Engineer: How does an antibody hold a largely helical surface where greasy side chains sit among charged ones? It has to cover the first kind without stranding the second away from water. The target is a bacterial Death-on-curing family protein, and the binder is an antibody Fv, numbered sequentially along each chain.

Target: MSEIVWLTSDLVQAIHAQQLKLFGGPPGLRDEGALESALGRPINRAGSGEPDLAVLTAAYAFGIAKNHPFVDGNKRAALLAFVTFLGLNEIDFFVAEAEAVLMIRGLAADQIDESGFTRWIRDNWPKT

Starting design: VH: QVQLQESGPGLVKPSETLSLTCTVSGFSLSSWDVHWVRQAPGKGLEWLGVIDPNGSTTYNTPFTSRLTISVDTSKNQFSLKLSSVTAADTAVYYCAREKFYYFDHWGQGTLVTVSS VL: EIVLTQSPDFQSVTPKEKVTITCRASQSVDFHVHWYQQKPDQSPKLLIKHATFLVSGIPSRFSGSGSGTDFTLTINSLEAEDAATYYCQQSKSDLWTFGQGTKLEIK

Co-folded model of the target and the binder:
Amino acid sequence: MSEIVWLTSDLVQAIHAQQLKLFGGPPGLRDEGALESALGRPINRAGSGEPDLAVLTAAYAFGIAKNHPFVDGNKRAALLAFVTFLGLNEIDFFVAEAEAVLMIRGLAADQIDESGFTRWIRDNWPKT
Amino acid sequence: QVQLQESGPGLVKPSETLSLTCTVSGFSLSSWDVHWVRQAPGKGLEWLGVIDPNGSTTYNTPFTSRLTISVDTSKNQFSLKLSSVTAADTAVYYCAREKFYYFDHWGQGTLVTVSS
Amino acid sequence: EIVLTQSPDFQSVTPKEKVTITCRASQSVDFHVHWYQQKPDQSPKLLIKHATFLVSGIPSRFSGSGSGTDFTLTINSLEAEDAATYYCQQSKSDLWTFGQGTKLEIK
């Protein structure tokens, strides 16, 4: 019943291109393999038996923020990708944008690790 | 509606074991880390340790030989035992719930006096 | 162990004045600093999380700033109810620590 809706490379590239229209920066992929690896990370975890959407979401954010698949805008792409992933899976995740930016910057700078980012998502999980 | 409540004897004799219980409501110990913090009269806050939902603990360095924190998820309770107490262990003892590396809810605290 | 040193230890202040309390960490704690208020005979109450984020329900006269090793709690226009002891806390390391506290009294 609850099939996970995964991000596609085309969707993430579209998200990245759209945020560049708003904020500027040079377009394009720096490394297509880095994007493929980032998008594969959560799928591989689910394939190994991980059912928790918070863990899978953090894997997306980590992969994009750390692998730097784009020429520019990787942190914003990571932010928008993880929020989009949650939205596609019907999770209404809401935190202040400035807090989410802080957490993505922290992830990219090794100030928060992937498990810490997972904890942040869980602790802000919508009540249902 | 999240609540934490400390309970236990208010008076403990030197060299004995201080034993406290924190009873929680409005959340599940299977999903949240809970900590013990104490405050000697007129002094600052002192972190004692934490237990995670899997029962894994981390204790502040001075207490590693005397402190035991445990959890009973079926009773929504977690416990503190501090062995070989002295007057220096006289304090208000708090339990507190962690939300992403900070304390979002505290118990009201319970005073434990170590005196002969 | 990461030591947090607050300044001042004590301050007597007039209502409506701006109050600044500092917290200095012995090594970088990034943004992992949180501020608590404790009134006499009460449990601590969270004011600021992650160095700069005001907790819902806390008056806007409170603000936090800083990162790395130097952090500041500011009360922009002090009110009588703000007489309390204030603590910073770090959660960067596995061993959490508090500052020694800053006591504010109303003159």

Analyst: All the structures and binding outcomes here come from computation, and none from measurement. Each variant is compared with the working design, the best one so far.

Engineer: What happens with heavy-chain E98N/Y101F in CDR-H3, plus light-chain K49L in the framework?

Analyst: The starting design has no reliable pose, so the old residues have no contacts to describe. The variant scores below it and is also unplaced, which leaves the reason unknown.

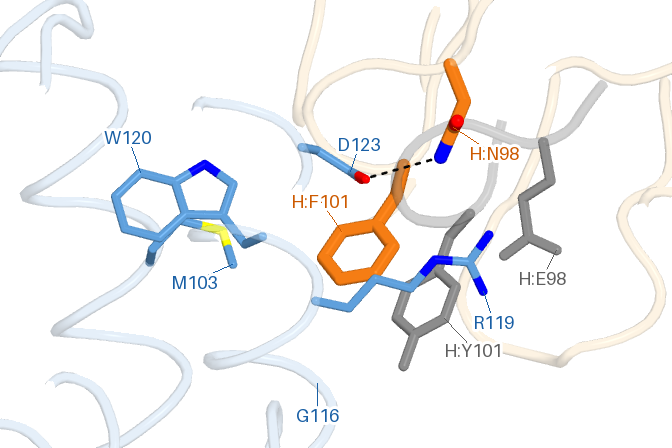
Heavy-chain E98N/Y101F near target Met103, Arg119, Trp120 and Asp123, with old side chains gray, new ones orange and target residues blue. In every panel, a dashed line is a polar contact in that particular model; a bond that most other predictions lack is treated as absent in the text.

Engineer: And heavy-chain F100T, also in CDR-H3?

Analyst: Phe100 likewise has no known partners. This variant scores far above the start and becomes the working design. A pose emerges in which Thr100 rests against target Trp120 and hydrogen-bonds to target Asp123 through both backbone and side chain. A small residue with a hydroxyl probably fits where a phenyl ring is too bulky and offers the carboxylate no partner.

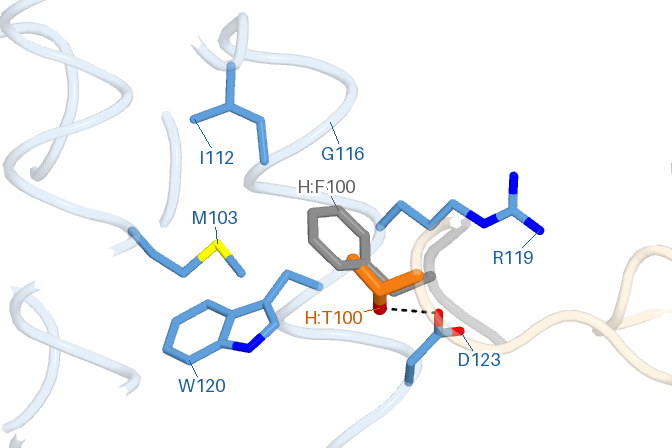
Heavy-chain F100T with target Arg119, Trp120 and Asp123.

Engineer: What about heavy-chain E98Y/T100Q with light-chain D30Q?

Analyst: Heavy-chain Glu98 forms a salt bridge with target Arg119, Thr100 holds target Trp120 and Asp123, and light-chain Asp30, in CDR-L1, touches target Gln111. Predicted binding is far weaker, with no dependable pose. Losing the charge pair may matter, but the mutations cannot be separated here.

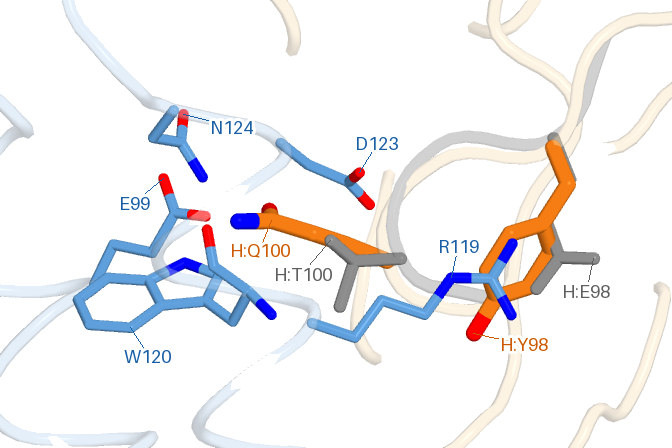
Heavy-chain E98Y/T100Q, laid onto the earlier pose, near target Arg119, Trp120 and Asp123.

Engineer: And light-chain D30Q alone?

Analyst: Asp30 lies against only target Gln111, yet the variant scores far below the working design and cannot be placed reliably. The shorter side chain or its negative charge may be needed, though that contact hardly explains so large a drop.

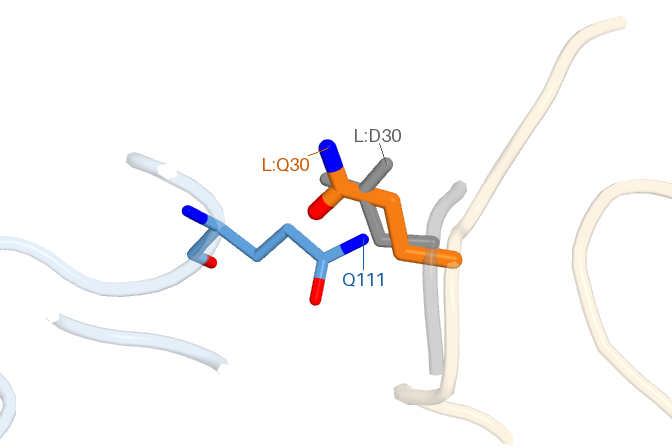
Light-chain D30Q beside target Gln111.

Engineer: How does heavy-chain E98W/T100K/Y101N fare?

Analyst: Glu98 and Thr100 engage target Arg119, Trp120 and Asp123, while Tyr101 covers target Ile112, Gly116 and Arg119. The modelled interface deteriorates sharply, leaving no clear pose. Removing an acid and adding a lysine near the target's arginine could contribute.

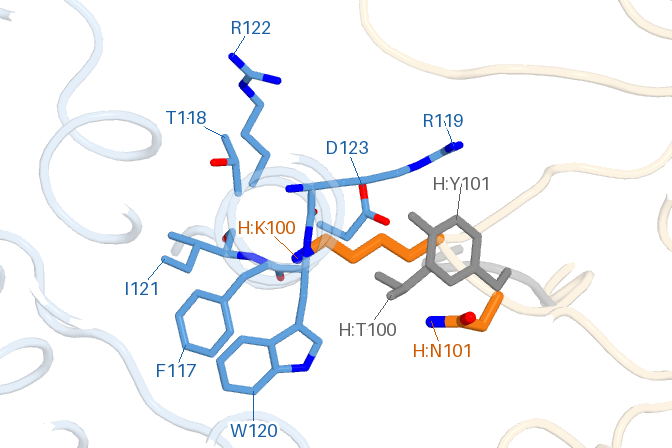
Heavy-chain T100K/Y101N, laid onto the earlier pose, near target Arg119, Trp120 and Asp123.

Engineer: What does light-chain F53W do in CDR-L2?

Analyst: Phe53 sits against target Ala98, Glu99 and Leu102. With tryptophan, the Fv is predicted to bind much more weakly, and its placement becomes uncertain. The larger double ring probably crowds this helix.

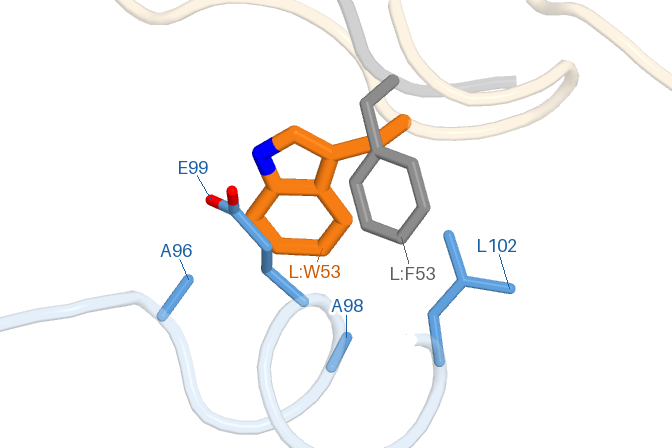
Light-chain F53W with target Ala98, Glu99 and Leu102.

Engineer: And heavy-chain Y101P with light-chain F31M/F53M?

Analyst: Heavy-chain Tyr101 covers target Ile112, Gly116 and Arg119. Light-chain Phe31 meets target Leu102, Met103 and Gln111, and Phe53 shares that leucine. The variant scores far below the working design, without a settled pose. Proline may distort CDR-H3, or the lost rings may cost packing.

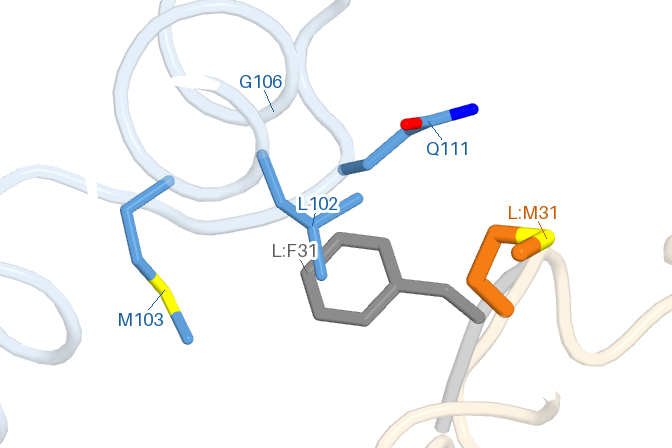
Light-chain F31M, laid onto the earlier pose, near target Leu102, Met103 and Gln111.

Engineer: What about heavy-chain F103L with light-chain F53L/V55I?

Analyst: Of these, only light-chain Phe53 steadily touches the target, at Ala98, Glu99 and Leu102. The modelled interface improves, and all three mutations enter the working design. Leu53 keeps the same partners, while the other two positions still make no lasting contact. Leucine may fit the helix more comfortably, but changed packing within the antibody could equally be responsible.

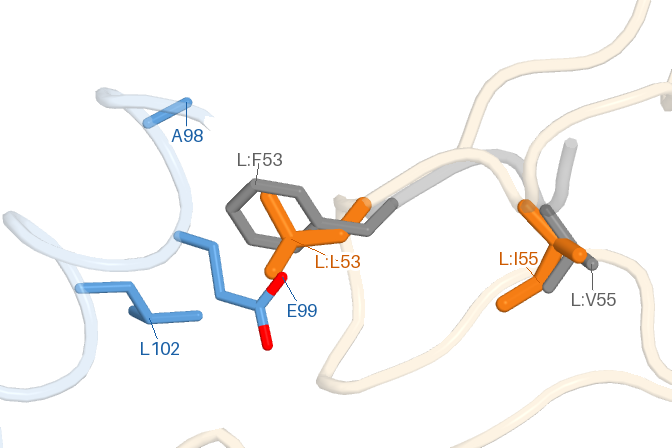
Light-chain F53L/V55I with target Ala98, Glu99 and Leu102.

Engineer: How does heavy-chain T100I compare?

Analyst: Thr100 touches target Trp120 and hydrogen-bonds to Asp123. The variant is predicted to bind far more weakly and has no trustworthy pose. Isoleucine is branched like threonine but is larger and lacks the hydroxyl, which suggests that small size, hydrogen bonding or both matter here.

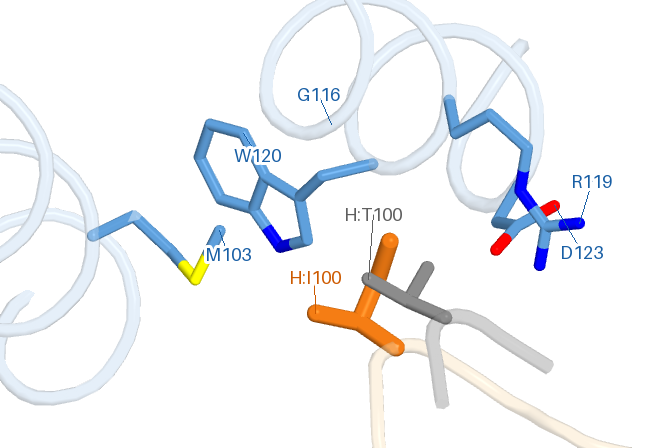
Heavy-chain T100I near target Trp120 and Asp123.

Engineer: And heavy-chain Y101K with light-chain H32F/H50P?

Analyst: Heavy-chain Tyr101 now lies over target Ile112 and Gly116. Light-chain His32 hydrogen-bonds to the backbone of target Gln111, and light-chain His50 meets target Leu102 and Met103. The modelled interface deteriorates severely, and no pose holds up. Phenylalanine cannot make that hydrogen bond and proline may bend CDR-L2, though neither effect is isolated.

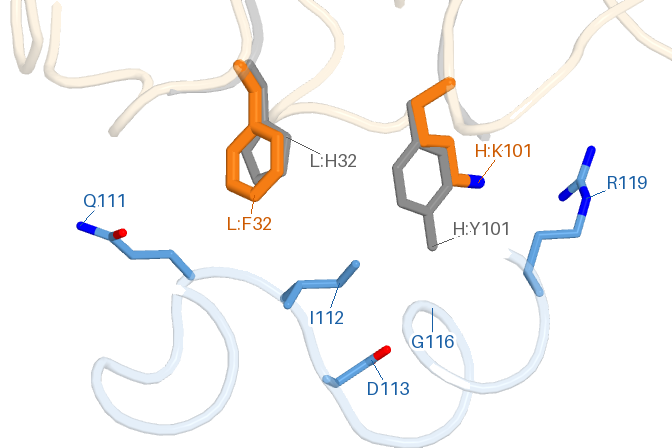
Heavy-chain Y101K and light-chain H32F, laid onto the earlier pose, near target Gln111, Ile112 and Gly116.

Engineer: What if heavy-chain T100I comes with light-chain F31S/L53I?

Analyst: Heavy-chain Thr100 bonds to target Asp123, light-chain Phe31 touches target Leu102 and Gln111, and light-chain Leu53 meets target Ala98, Glu99 and Leu102. This scores far below the working design, with its placement unresolved. T100I does similar damage alone, so little can be inferred about the other two.

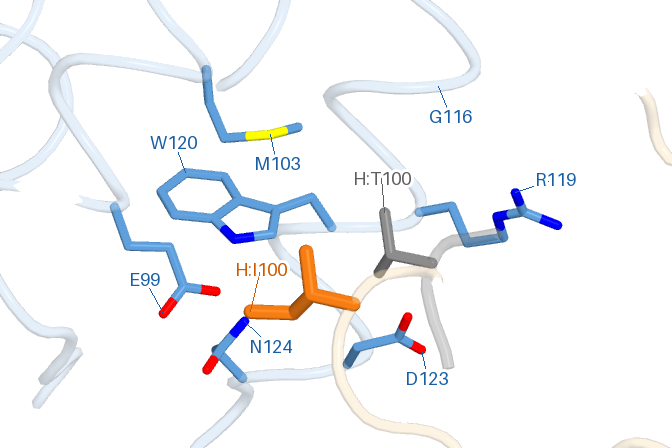
Heavy-chain T100I with target Arg119, Trp120 and Asp123.

Engineer: What about heavy-chain S30T/Y101H with light-chain S91A?

Analyst: The serines, in CDR-H1 and CDR-L3, have no consistent target partner, while Tyr101 covers target Ile112 and Gly116. The variant is predicted to bind more weakly. It keeps a pose, but none of the new residues stays in contact. The smaller histidine ring plausibly loses useful packing, although the serine mutations may contribute.

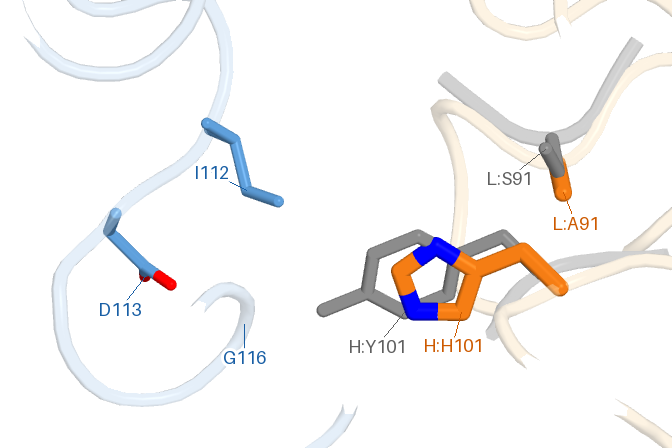
Heavy-chain Y101H and light-chain S91A near target Ile112, Asp113 and Gly116.

Engineer: And light-chain K49N?

Analyst: Lys49 reaches from the framework to form a salt bridge with target Glu99. The modelled interface deteriorates. Asn49 makes no stable contact, light-chain His50 loses target Leu102, and light-chain Phe31 picks up target Gly106. The likely cost is the charge pair, which a short, neutral amide cannot replace.

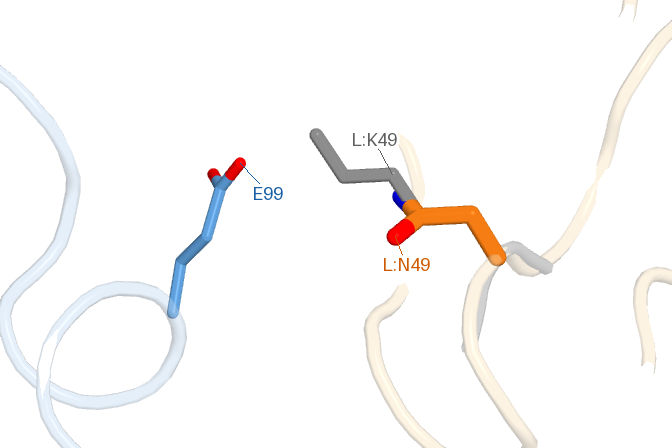
Light-chain K49N beside target Glu99.

Engineer: What does light-chain S93D do?

Analyst: Ser93, in CDR-L3, has no regular contact with the target. The variant scores about level with the working design and is not carried forward. Asp93 finds no partner either, so its charge probably stays in water.

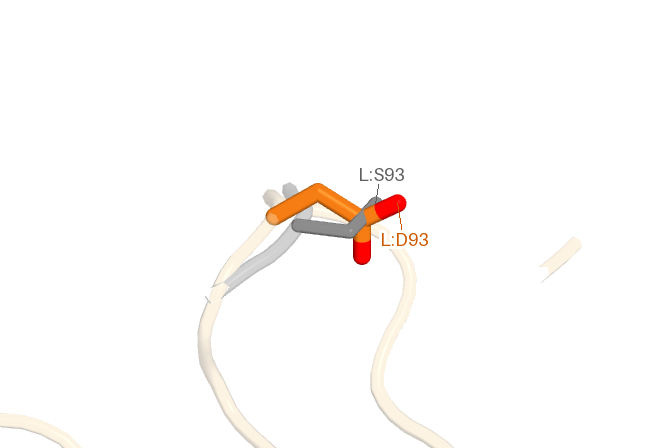
Light-chain S93D, with no target residue close enough to draw.

Engineer: How about heavy-chain Y101S with light-chain D30S/F31Y?

Analyst: Heavy-chain Tyr101 rests on target Ile112 and Gly116. Both light-chain residues touch target Gln111, and Phe31 also meets target Leu102. Predicted binding is much weaker, with no convincing pose. Two side chains shrink and a hydroxyl arrives near a leucine, and any of these could hurt.

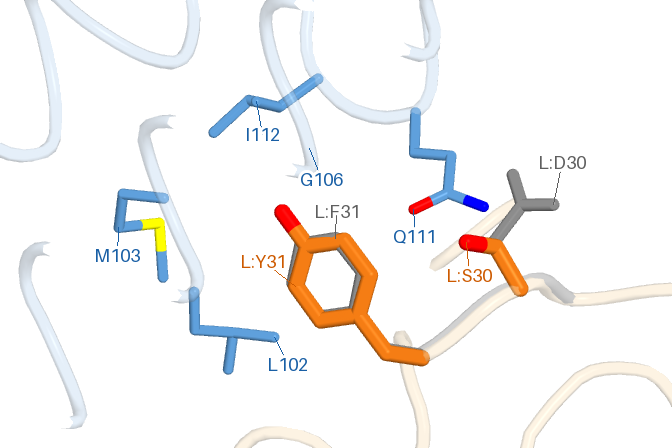
Light-chain D30S/F31Y, laid onto the earlier pose, near target Leu102, Met103 and Gln111.

Engineer: And heavy-chain Y101T alone?

Analyst: This replaces the ring over target Ile112 and Gly116. The variant scores far below the working design and loses its defined pose. Glycine leaves a flat spot on the helix that tyrosine can cover, and threonine is probably too short to do so.

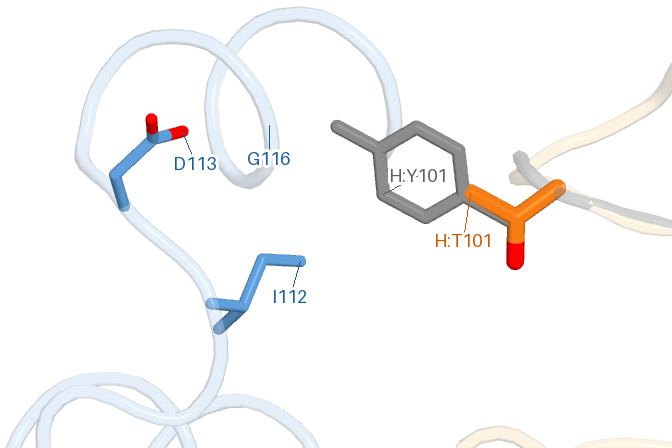
Heavy-chain Y101T, laid onto the earlier pose, near target Ile112, Asp113 and Gly116.

Engineer: Which design ranks highest overall?

Analyst: The one carrying heavy-chain F100T/F103L and light-chain F53L/V55I. It scores far above the start, and its interface is predicted with moderate confidence.

Its sequence: VH: QVQLQESGPGLVKPSETLSLTCTVSGFSLSSWDVHWVRQAPGKGLEWLGVIDPNGSTTYNTPFTSRLTISVDTSKNQFSLKLSSVTAADTAVYYCAREKTYYLDHWGQGTLVTVSS VL: EIVLTQSPDFQSVTPKEKVTITCRASQSVDFHVHWYQQKPDQSPKLLIKHATLLISGIPSRFSGSGSGTDFTLTINSLEAEDAATYYCQQSKSDLWTFGQGTKLEIK

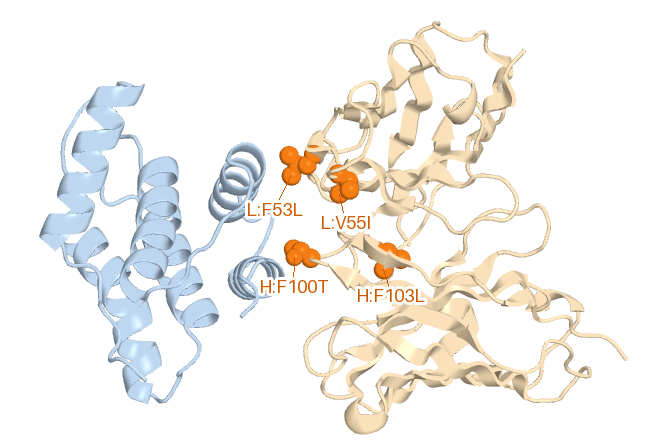
The whole complex, with the target pale blue, the binder pale orange and side chains that differ from the start as orange spheres.

Engineer: So what does this target want from a binder?

Analyst: On the heavy-chain side, the predictions favor a small, hydrogen-bonding threonine at position 100 against target Trp120 and Asp123, and a broad tyrosine ring at 101 over target Ile112 and Gly116. Around them, heavy-chain Asp33 and Glu98 pair with target Arg119, and heavy-chain Trp32 and Lys99 touch target Asp123, though no variant isolates those four.

On the light-chain side, they favor Asp30 beside target Gln111 and a positive Lys49 opposite target Glu99. Light-chain Phe31, His50 and Leu53 surround target Leu102, and light-chain His32 bonds to the target backbone, but support for these choices comes mainly from combined mutations.

The predictions argue against larger nonpolar residues at heavy-chain 100, a short side chain at heavy-chain 101, glutamine at light-chain 30, tryptophan at light-chain 53, and losing the charge at light-chain 49.